Tuning a minibinder against an Algoriphagus all-beta domain

Target, an alpha-amylase/branching enzyme C-terminal all-beta domain-containing protein from Algoriphagus: MGEYMELHSFNRSQNPAYTNKAFAFARWDESQKLIVVTNFDEFQSVKTTLKLSPELLKAWNLKAGEREIKEVMFGKKKTTLRVTDTGAEIDLDFGPWESAVFEVR

Starting binder, 74 residues: SLFEFKNRYEIKVYAAEQFLKELKKENFDPKALKRIEKILKKAKKVVKDGGDEKAMKKIRKDFNSALVEAYKAN

Here is the predicted structure of the unmutated complex.
Amino acid sequence: MGEYMELHSFNRSQNPAYTNKAFAFARWDESQKLIVVTNFDEFQSVKTTLKLSPELLKAWNLKAGEREIKEVMFGKKKTTLRVTDTGAEIDLDFGPWESAVFEVR
Amino acid sequence: SLFEFKNRYEIKVYAAEQFLKELKKENFDPKALKRIEKILKKAKKVVKDGGDEKAMKKIRKDFNSALVEAYKAN
Repeated sequence: MGEYMELHSFNRSQNPAYTNKAFAFARWDESQKLIVVTNFDEFQSVKTTLKLSPELLKAWNLKAGEREIKEVMFGKKKTTLRVTDTGAEIDLDFGPWESAVFEVR
Repeated sequence: SLFEFKNRYEIKVYAAEQFLKELKKENFDPKALKRIEKILKKAKKVVKDGGDEKAMKKIRKDFNSALVEAYKAN
């Protein structure tokens, strides 16, 4: 079960660096928070940032600061989550057709 | 549990289904959305049947092509 929130529409409107062939969403429950990202481009890599929507930040109440977050489903991919008073973002470095499930603690 | 997937293709199909739901909220050509929907139905069956690599490679190509066409028409 658990909660769901898409991040696509916020990034499409508020993040000029976001590609229209990527799709990101959040899933969570009381024990786990996940950010799922997929690059649906067959040919192009994606190197950009993913912005977390204000609604997600409110729901997760993340503390300010930087932290490493790790992929928990497909491999050993790691990235940085940066949280400030005004927003949060995750670095994306994906090859074509690559997916990742990041756990946020 | 938030995800209970048997193979790596299940998460991509799930993500693609959520992606289509968001695309339906925008003003895309209905024919383009219908093409994406048909590809996803095939992908769901392929994944349910064990995720044949050759079939999934074709799904990957078809889905990329459908997205390109959808955005060009929009």

The site is a stretch of the target's strands and loops, rich in aromatics (F23, F25, F40, F74, W97) and dotted with charges (E6, R12, K21, E42). The binder meets it with an N-terminal loop and its first and third helices. Every structure and binding outcome here is computed from models of the complex, not measured. Each round mutates the best binder so far, called the parent.

Round 1. What does E26→T/R60→W do? Binder E26 forms a salt bridge with target R12, while binder R60 lies against target E42 and W97 and hydrogen-bonds to the E42 backbone.

Prediction: The pair is expected to reduce affinity, so the starting design remains the parent. T26 finds no steady partner and W60 shifts to target F40, which probably fails to repay the lost polar contacts.

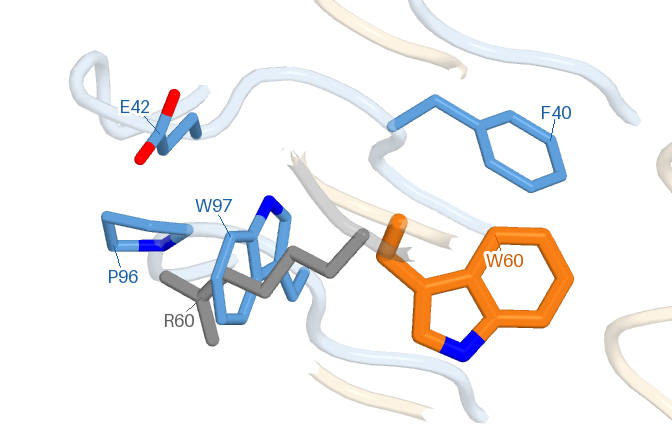
R60→W near target F40, E42 and W97, with the old side chain gray, the new one orange and target residues blue. Each close-up shows one of several predicted models, with close polar atoms joined by dashes; a bond that most other predictions lack is treated as absent in the text.

Round 2. How about A16→Y/F19→H/R60→E? Binder A16 touches target F40, F19 nestles among target H8, K21, F23 and F40, and R60 holds the target's E42 backbone.

Prediction: This variant is predicted to bind far more weakly. Y16 only grazes the target, H19 keeps just F23 and F40, and E60 lets go of E42. Poorer aromatic packing and an acid near an acid may both hurt.

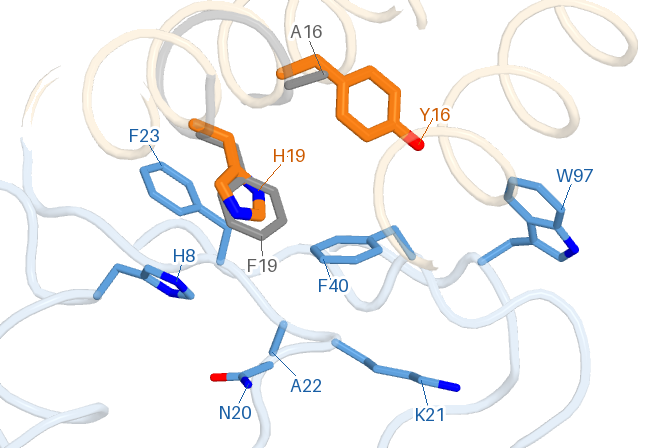
F19→H and A16→Y with target H8, F23, F40 and W97.

Round 3. And F19→Y/R60→E, changing the ring beside target F23 and the arginine beside target E42?

Prediction: Weaker binding is expected. Y19 keeps most of its packing and adds a hydrogen bond to the target's N20 backbone. E60 again loses E42, making the charge reversal the likelier cause.

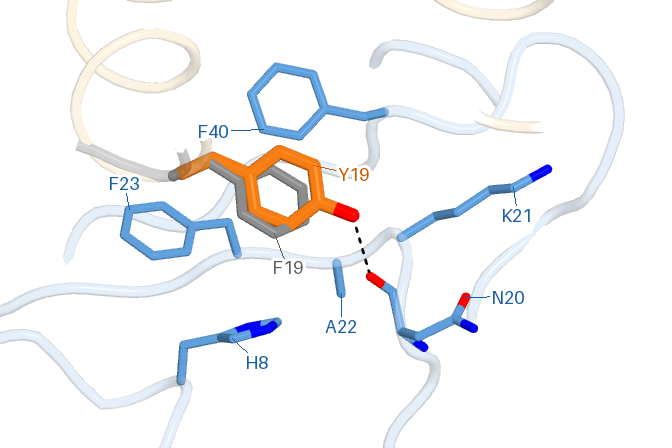
F19→Y among target H8, N20, F23 and F40.

Round 4. What comes of K12→L/E22→P/N64→V? Binder K12 hydrogen-bonds to target S99 and the W97 backbone, E22 rests on target E6 and F23, and N64 hydrogen-bonds to target K21 and the E42 backbone.

Prediction: Affinity is expected to fall sharply. L12 and V64 still touch the target, but their side chains cannot make those hydrogen bonds. P22 hardly makes contact and may distort the first helix.

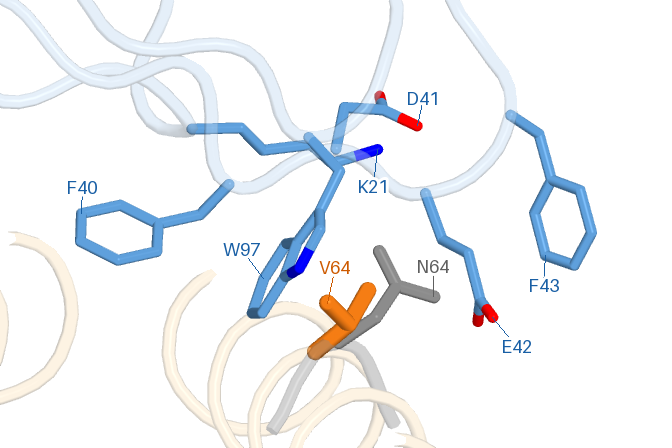
N64→V near target K21, E42 and W97.

Round 5. What about F19→I/R60→F/N64→H, replacing the ring on target F23 and F40 and both hydrogen-bond partners of the target's E42 backbone?

Prediction: Much weaker binding is predicted. The model cannot place this binder with confidence, so there are no new contacts to interpret.

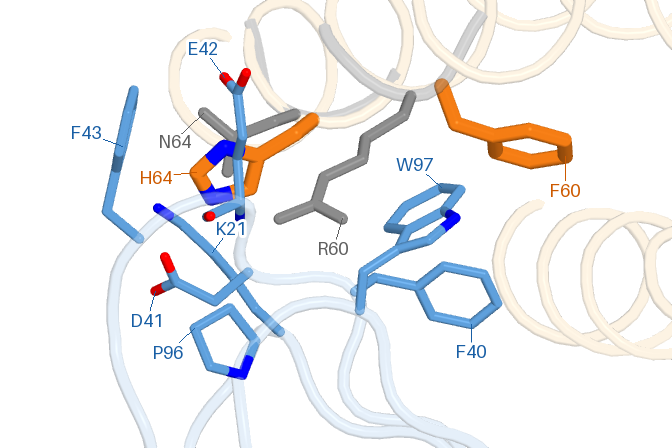
N64→H and R60→F, laid onto the parent's pose, near target K21, E42 and W97.

Round 6. How does E22→K/R60→Y/N64→Q fare? Binder E22 sits near the like charge of target E6, and R60 and N64 bond to the target's E42 backbone.

Prediction: The trio is expected to reduce affinity greatly. K22 gains a salt bridge to target E6 and a hydrogen bond to S9, but Y60 and Q64 make none of the old hydrogen bonds. The binder's E26 and Y71 lose polar contacts too, and together the losses seem to outweigh the gain.

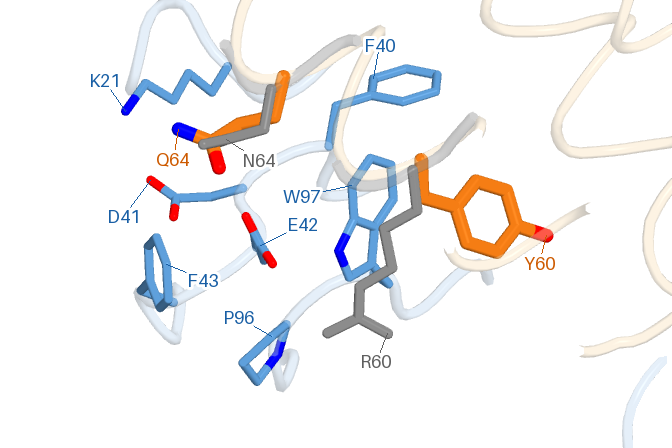
N64→Q and R60→Y near target K21, D41, E42 and W97.

Round 7. What happens with F19→W/F63→L? Both binder rings touch target F40, with F19 also on F23 and F63 on W97.

Prediction: The variant is predicted to bind more weakly. L63 keeps its partners, and W19 reaches further, hydrogen-bonding to target H8. However, binder Y71 loses its bond to the target's N20 backbone, so the larger ring may crowd this corner.

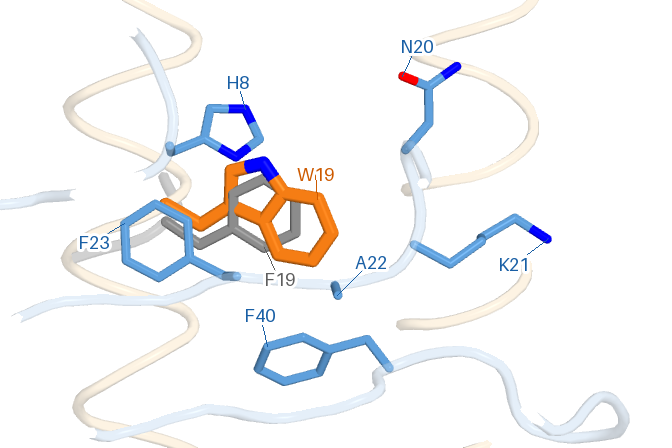
F19→W among target H8, N20, K21, F23 and F40.

Round 8. What does E22→Q/F63→Y/L67→I change? Binder E22 neighbors target E6, F63 lies on target F40 and W97, and L67 brushes target K21 and F40.

Prediction: Expected affinity is about level, and the parent stays. Q22 and Y63 keep the same packing, and I67 remains peripheral. Removing the like-charge pairing with target E6 brings no evident benefit in this combination.

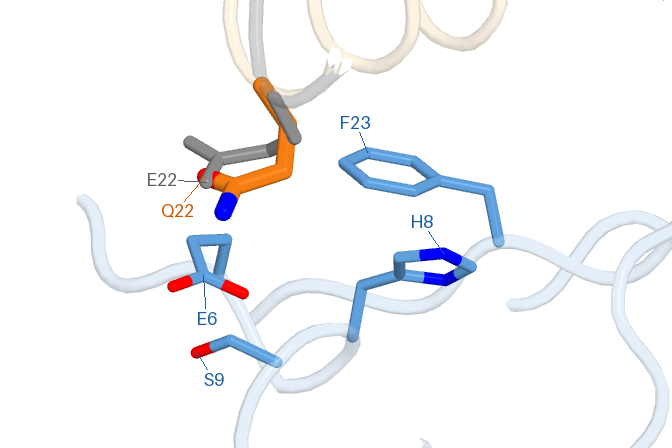
E22→Q beside target E6 and F23.

Round 9. What about R8→E/N64→D? Binder R8 leans on target F74, and N64 hydrogen-bonds to target K21 and the E42 backbone.

Prediction: This pair is expected to enhance affinity, and it becomes the parent. E8 still touches F74. D64 keeps the backbone bond and forms a salt bridge with K21, despite the nearby target acid D41, while binder R60 trades its backbone bond for a salt bridge with E42. Aspartate plausibly adds a useful charge while keeping asparagine's shape, though E8 may contribute too.

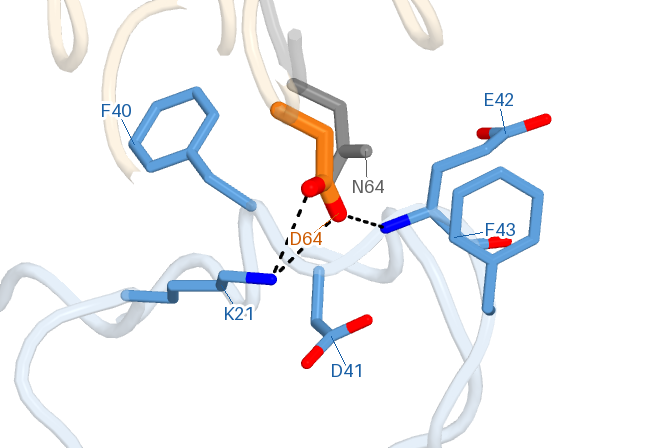
N64→D among target K21, D41, E42 and F43.

Round 10. How does I11→V/F63→T compare? Binder I11 rests on target M73 and F74, and F63 on target F40 and W97.

Prediction: Little change in binding is predicted, so neither mutation is kept. V11 holds both partners, while T63 retains only W97. A ring at 63 appears dispensable.

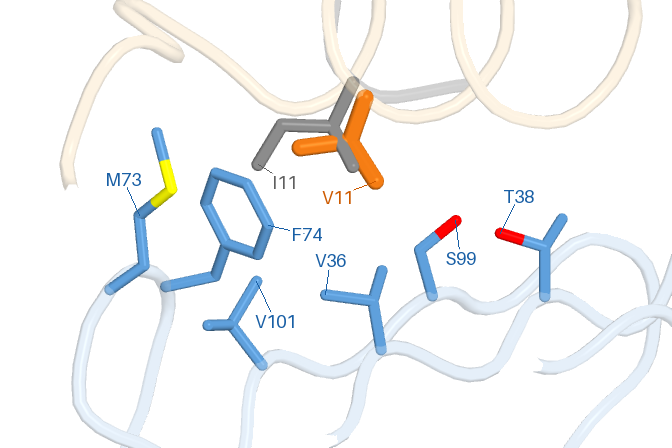
I11→V beside target M73 and F74.

Round 11. And L2→Y/A16→V? Binder L2 tucks against target R27, W28, D29, Q32 and L34, and A16 touches target F40.

Prediction: Affinity is expected to hold roughly steady, leaving the parent in place. Y2 moves to target G2 and L34, and its backbone hydrogen-bonds to Q32, perhaps offsetting the lost packing. V16 stays on F40.

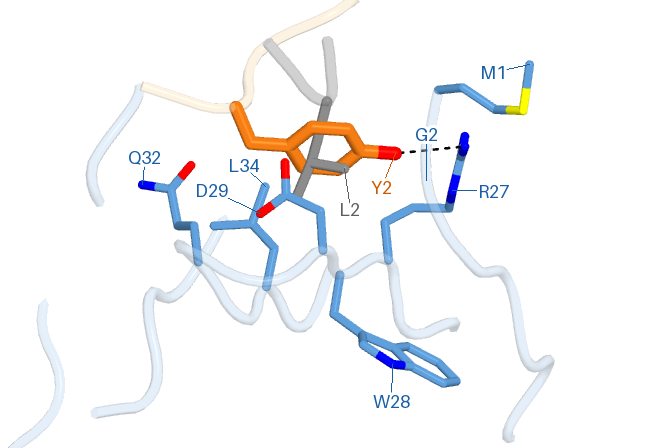
L2→Y near target G2, R27, W28, Q32 and L34.

Round 12. What follows from L2→A/Y71→M? Binder L2 covers the target from R27 to L34, while Y71 lies on target R12 and N20 and bonds to the N20 backbone.

Prediction: The pair is expected to reduce affinity. A2 reaches only W28, and M71 touches N20 without a hydrogen bond. Both ends of the binder lose contact, and either could be responsible.

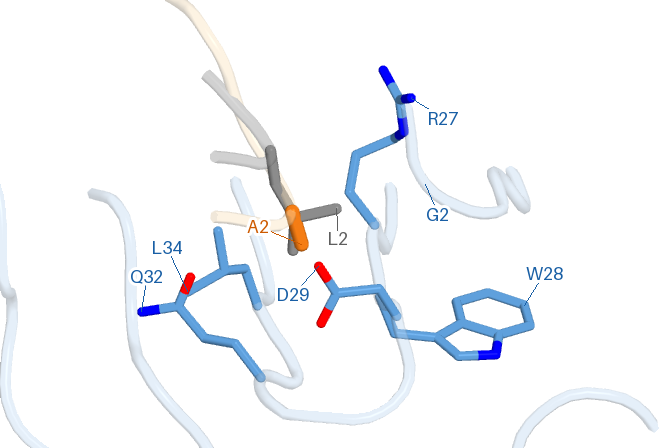
L2→A near target R27, W28, D29 and L34.

Round 13. What of A16→V/E26→D/Y71→P? Binder A16 meets target F40, E26 pairs with target R12, and Y71 sits on target R12 and N20.

Prediction: Binding is predicted to be far weaker. V16 keeps F40, but D26 has no steady partner and P71 only skims R12. Since V16 was tolerated in round 11, a proline that removes the ring and may disturb the third helix is the stronger suspect.

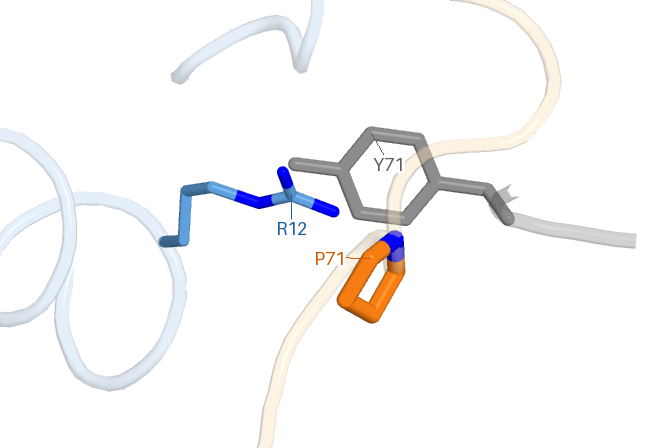
Y71→P near target R12, with the old binder laid onto the new pose.

Round 14. How about I11→Y/E26→D/K61→L? Binder I11 touches target M73 and F74, E26 pairs with target R12, and K61 rests on target E42.

Prediction: The variant should bind about as tightly as the parent, by the model, and is not kept. Y11 spreads onto target V36 and V101 and hydrogen-bonds to S99, while L61 touches E42 and F43. D26 holds the salt bridge here, further implicating the proline in round 13.

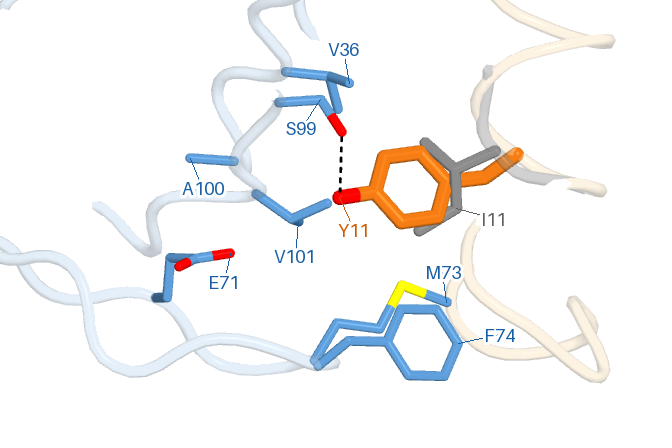
I11→Y among target V36, M73, F74, S99 and V101.

Round 15. What does L2→R/F19→W/F63→V do? Binder L2 lies along the target's R27 to L34 patch, and F19 and F63 share target F40.

Prediction: A drop in affinity is expected. R2 scarcely reaches Q32, and neighboring binder F3 slips off target F25 and V36. V63 keeps its partners and W19 again bonds to target H8. The loosened loop or the bulky ring could explain the drop.

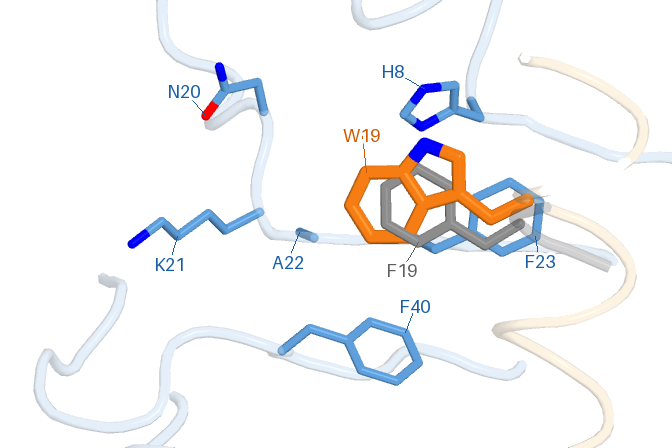
F19→W with target H8, N20, A22, F23 and F40.

Round 16. What happens with E8→Q/L67→F? Binder E8 touches target F74, and L67 touches target K21.

Prediction: These are expected to reduce affinity steeply. Q8 gains hydrogen bonds to target S99 and F67 lands on target F40, while binder L2 leaves target R27, W28 and D29. The local contacts do not explain so large a loss, though the binder may have shifted.

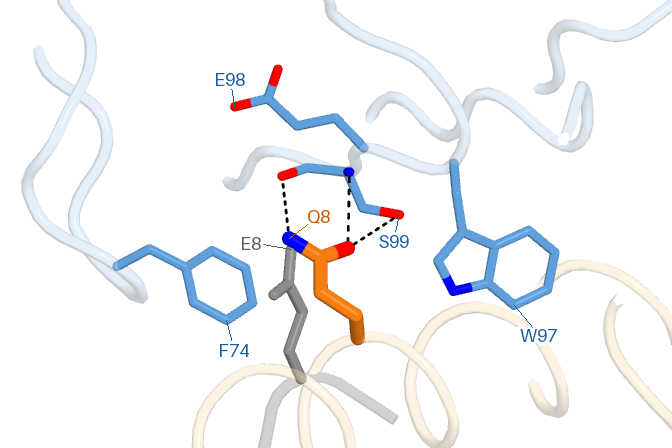
E8→Q near target F74, E98 and S99.

Round 17. And L2→Y/A15→Q? Binder L2 sits by target R27 and W28, and little A15 faces target F40.

Prediction: This variant is predicted to bind more weakly. Y2 now has no steady contact, while Q15 pushes in among target F25, V36 and F40, hydrogen-bonding to T38 and the F23 backbone. Y2 was tolerated in round 11, so the likelier cost is burying a long polar side chain at 15.

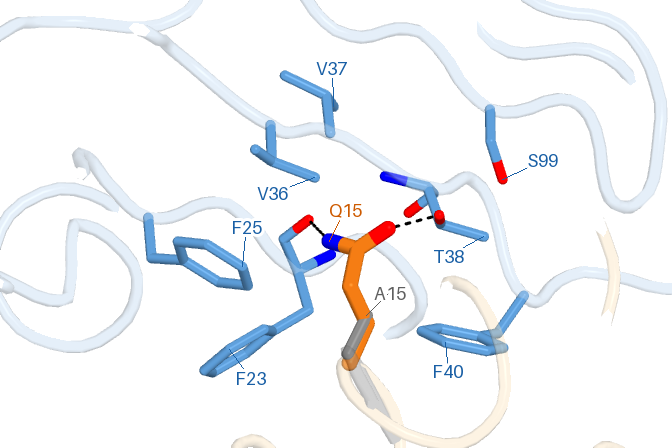
A15→Q among target F23, F25, V36, T38 and F40.

Round 18. How does F3→L/F19→Y/K61→R fare? Binder F3 covers target F25, R27, L34, V36 and M73, F19 sits among target H8, K21, F23 and F40, and K61 touches target E42.

Prediction: The trio is predicted to bind more tightly and becomes the parent. L3 settles on target L34, M73 and V101, Y19 hydrogen-bonds to the N20 backbone, and R61 forms a salt bridge with E42. The new polar contacts plausibly help, though no single mutation can be credited. Y19 is paired with R60 here, supporting the idea that E60 caused round 3's loss.

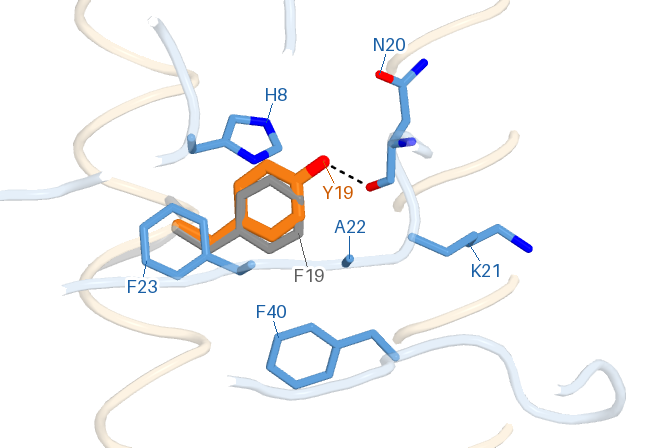
F19→Y with target H8, N20, F23 and F40.

Round 19. What comes of F5→M/Y19→V/L67→T? Binder F5 lies on target M73 and F74, Y19 spans target H8, N20, F23 and F40, and L67 grazes target N20, K21 and F40.

Prediction: Affinity is expected to drop heavily, so the parent stands. M5 only brushes M73, V19 loses H8 and N20, and T67 has no steady contact. Shrinking all of these side chains probably leaves the interface underpacked.

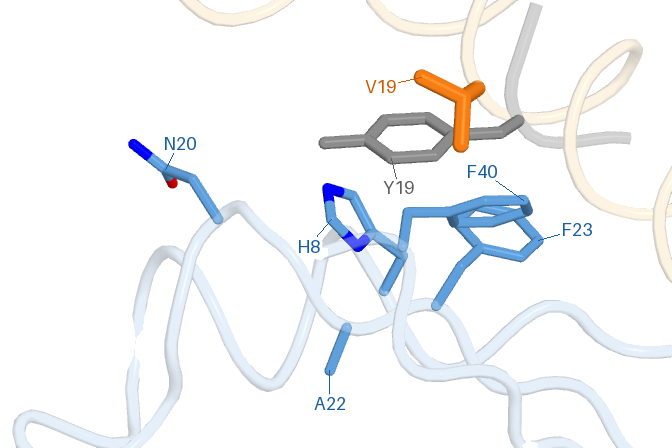
Y19→V near target H8, N20, F23 and F40.

The best design is the round 18 parent, which carries F3→L/R8→E/F19→Y/K61→R/N64→D. It has a confidently modeled interface and is predicted to bind far more tightly than the starting design.

Final binder: SLLEFKNEYEIKVYAAEQYLKELKKENFDPKALKRIEKILKKAKKVVKDGGDEKAMKKIRRDFDSALVEAYKAN

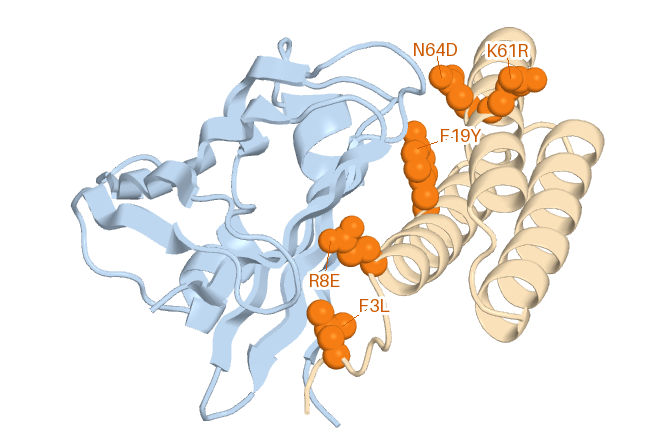
The final complex, with the target pale blue, the binder pale orange and side chains that differ from the start as orange spheres.

So what does this target want? With mutations always tested in groups, the lessons are inferences. The predictions favor tyrosine or phenylalanine at binder position 19, against target H8, F23 and F40, and a small residue at 15. They favor aspartate at 64, pairing with target K21 and bonding to the E42 backbone, with arginines at 60 and 61 beside E42. At the binder's ends, they favor nonpolar loop residues (L2, L3, F5) over target L34, M73 and F74, and Y71 on target R12 and N20. The best design also keeps K12 bonded to target S99 and an acid at 26 facing target R12, while positions 11 and 63 look permissive.

The predictions argue against replacing R60, putting valine, histidine or glutamine at 64, using tryptophan or a smaller residue at 19, and placing proline in the contact helices. Extra contacts alone are a poor guide, since W19, Q15 and Q8 all gained some in designs predicted to bind more weakly.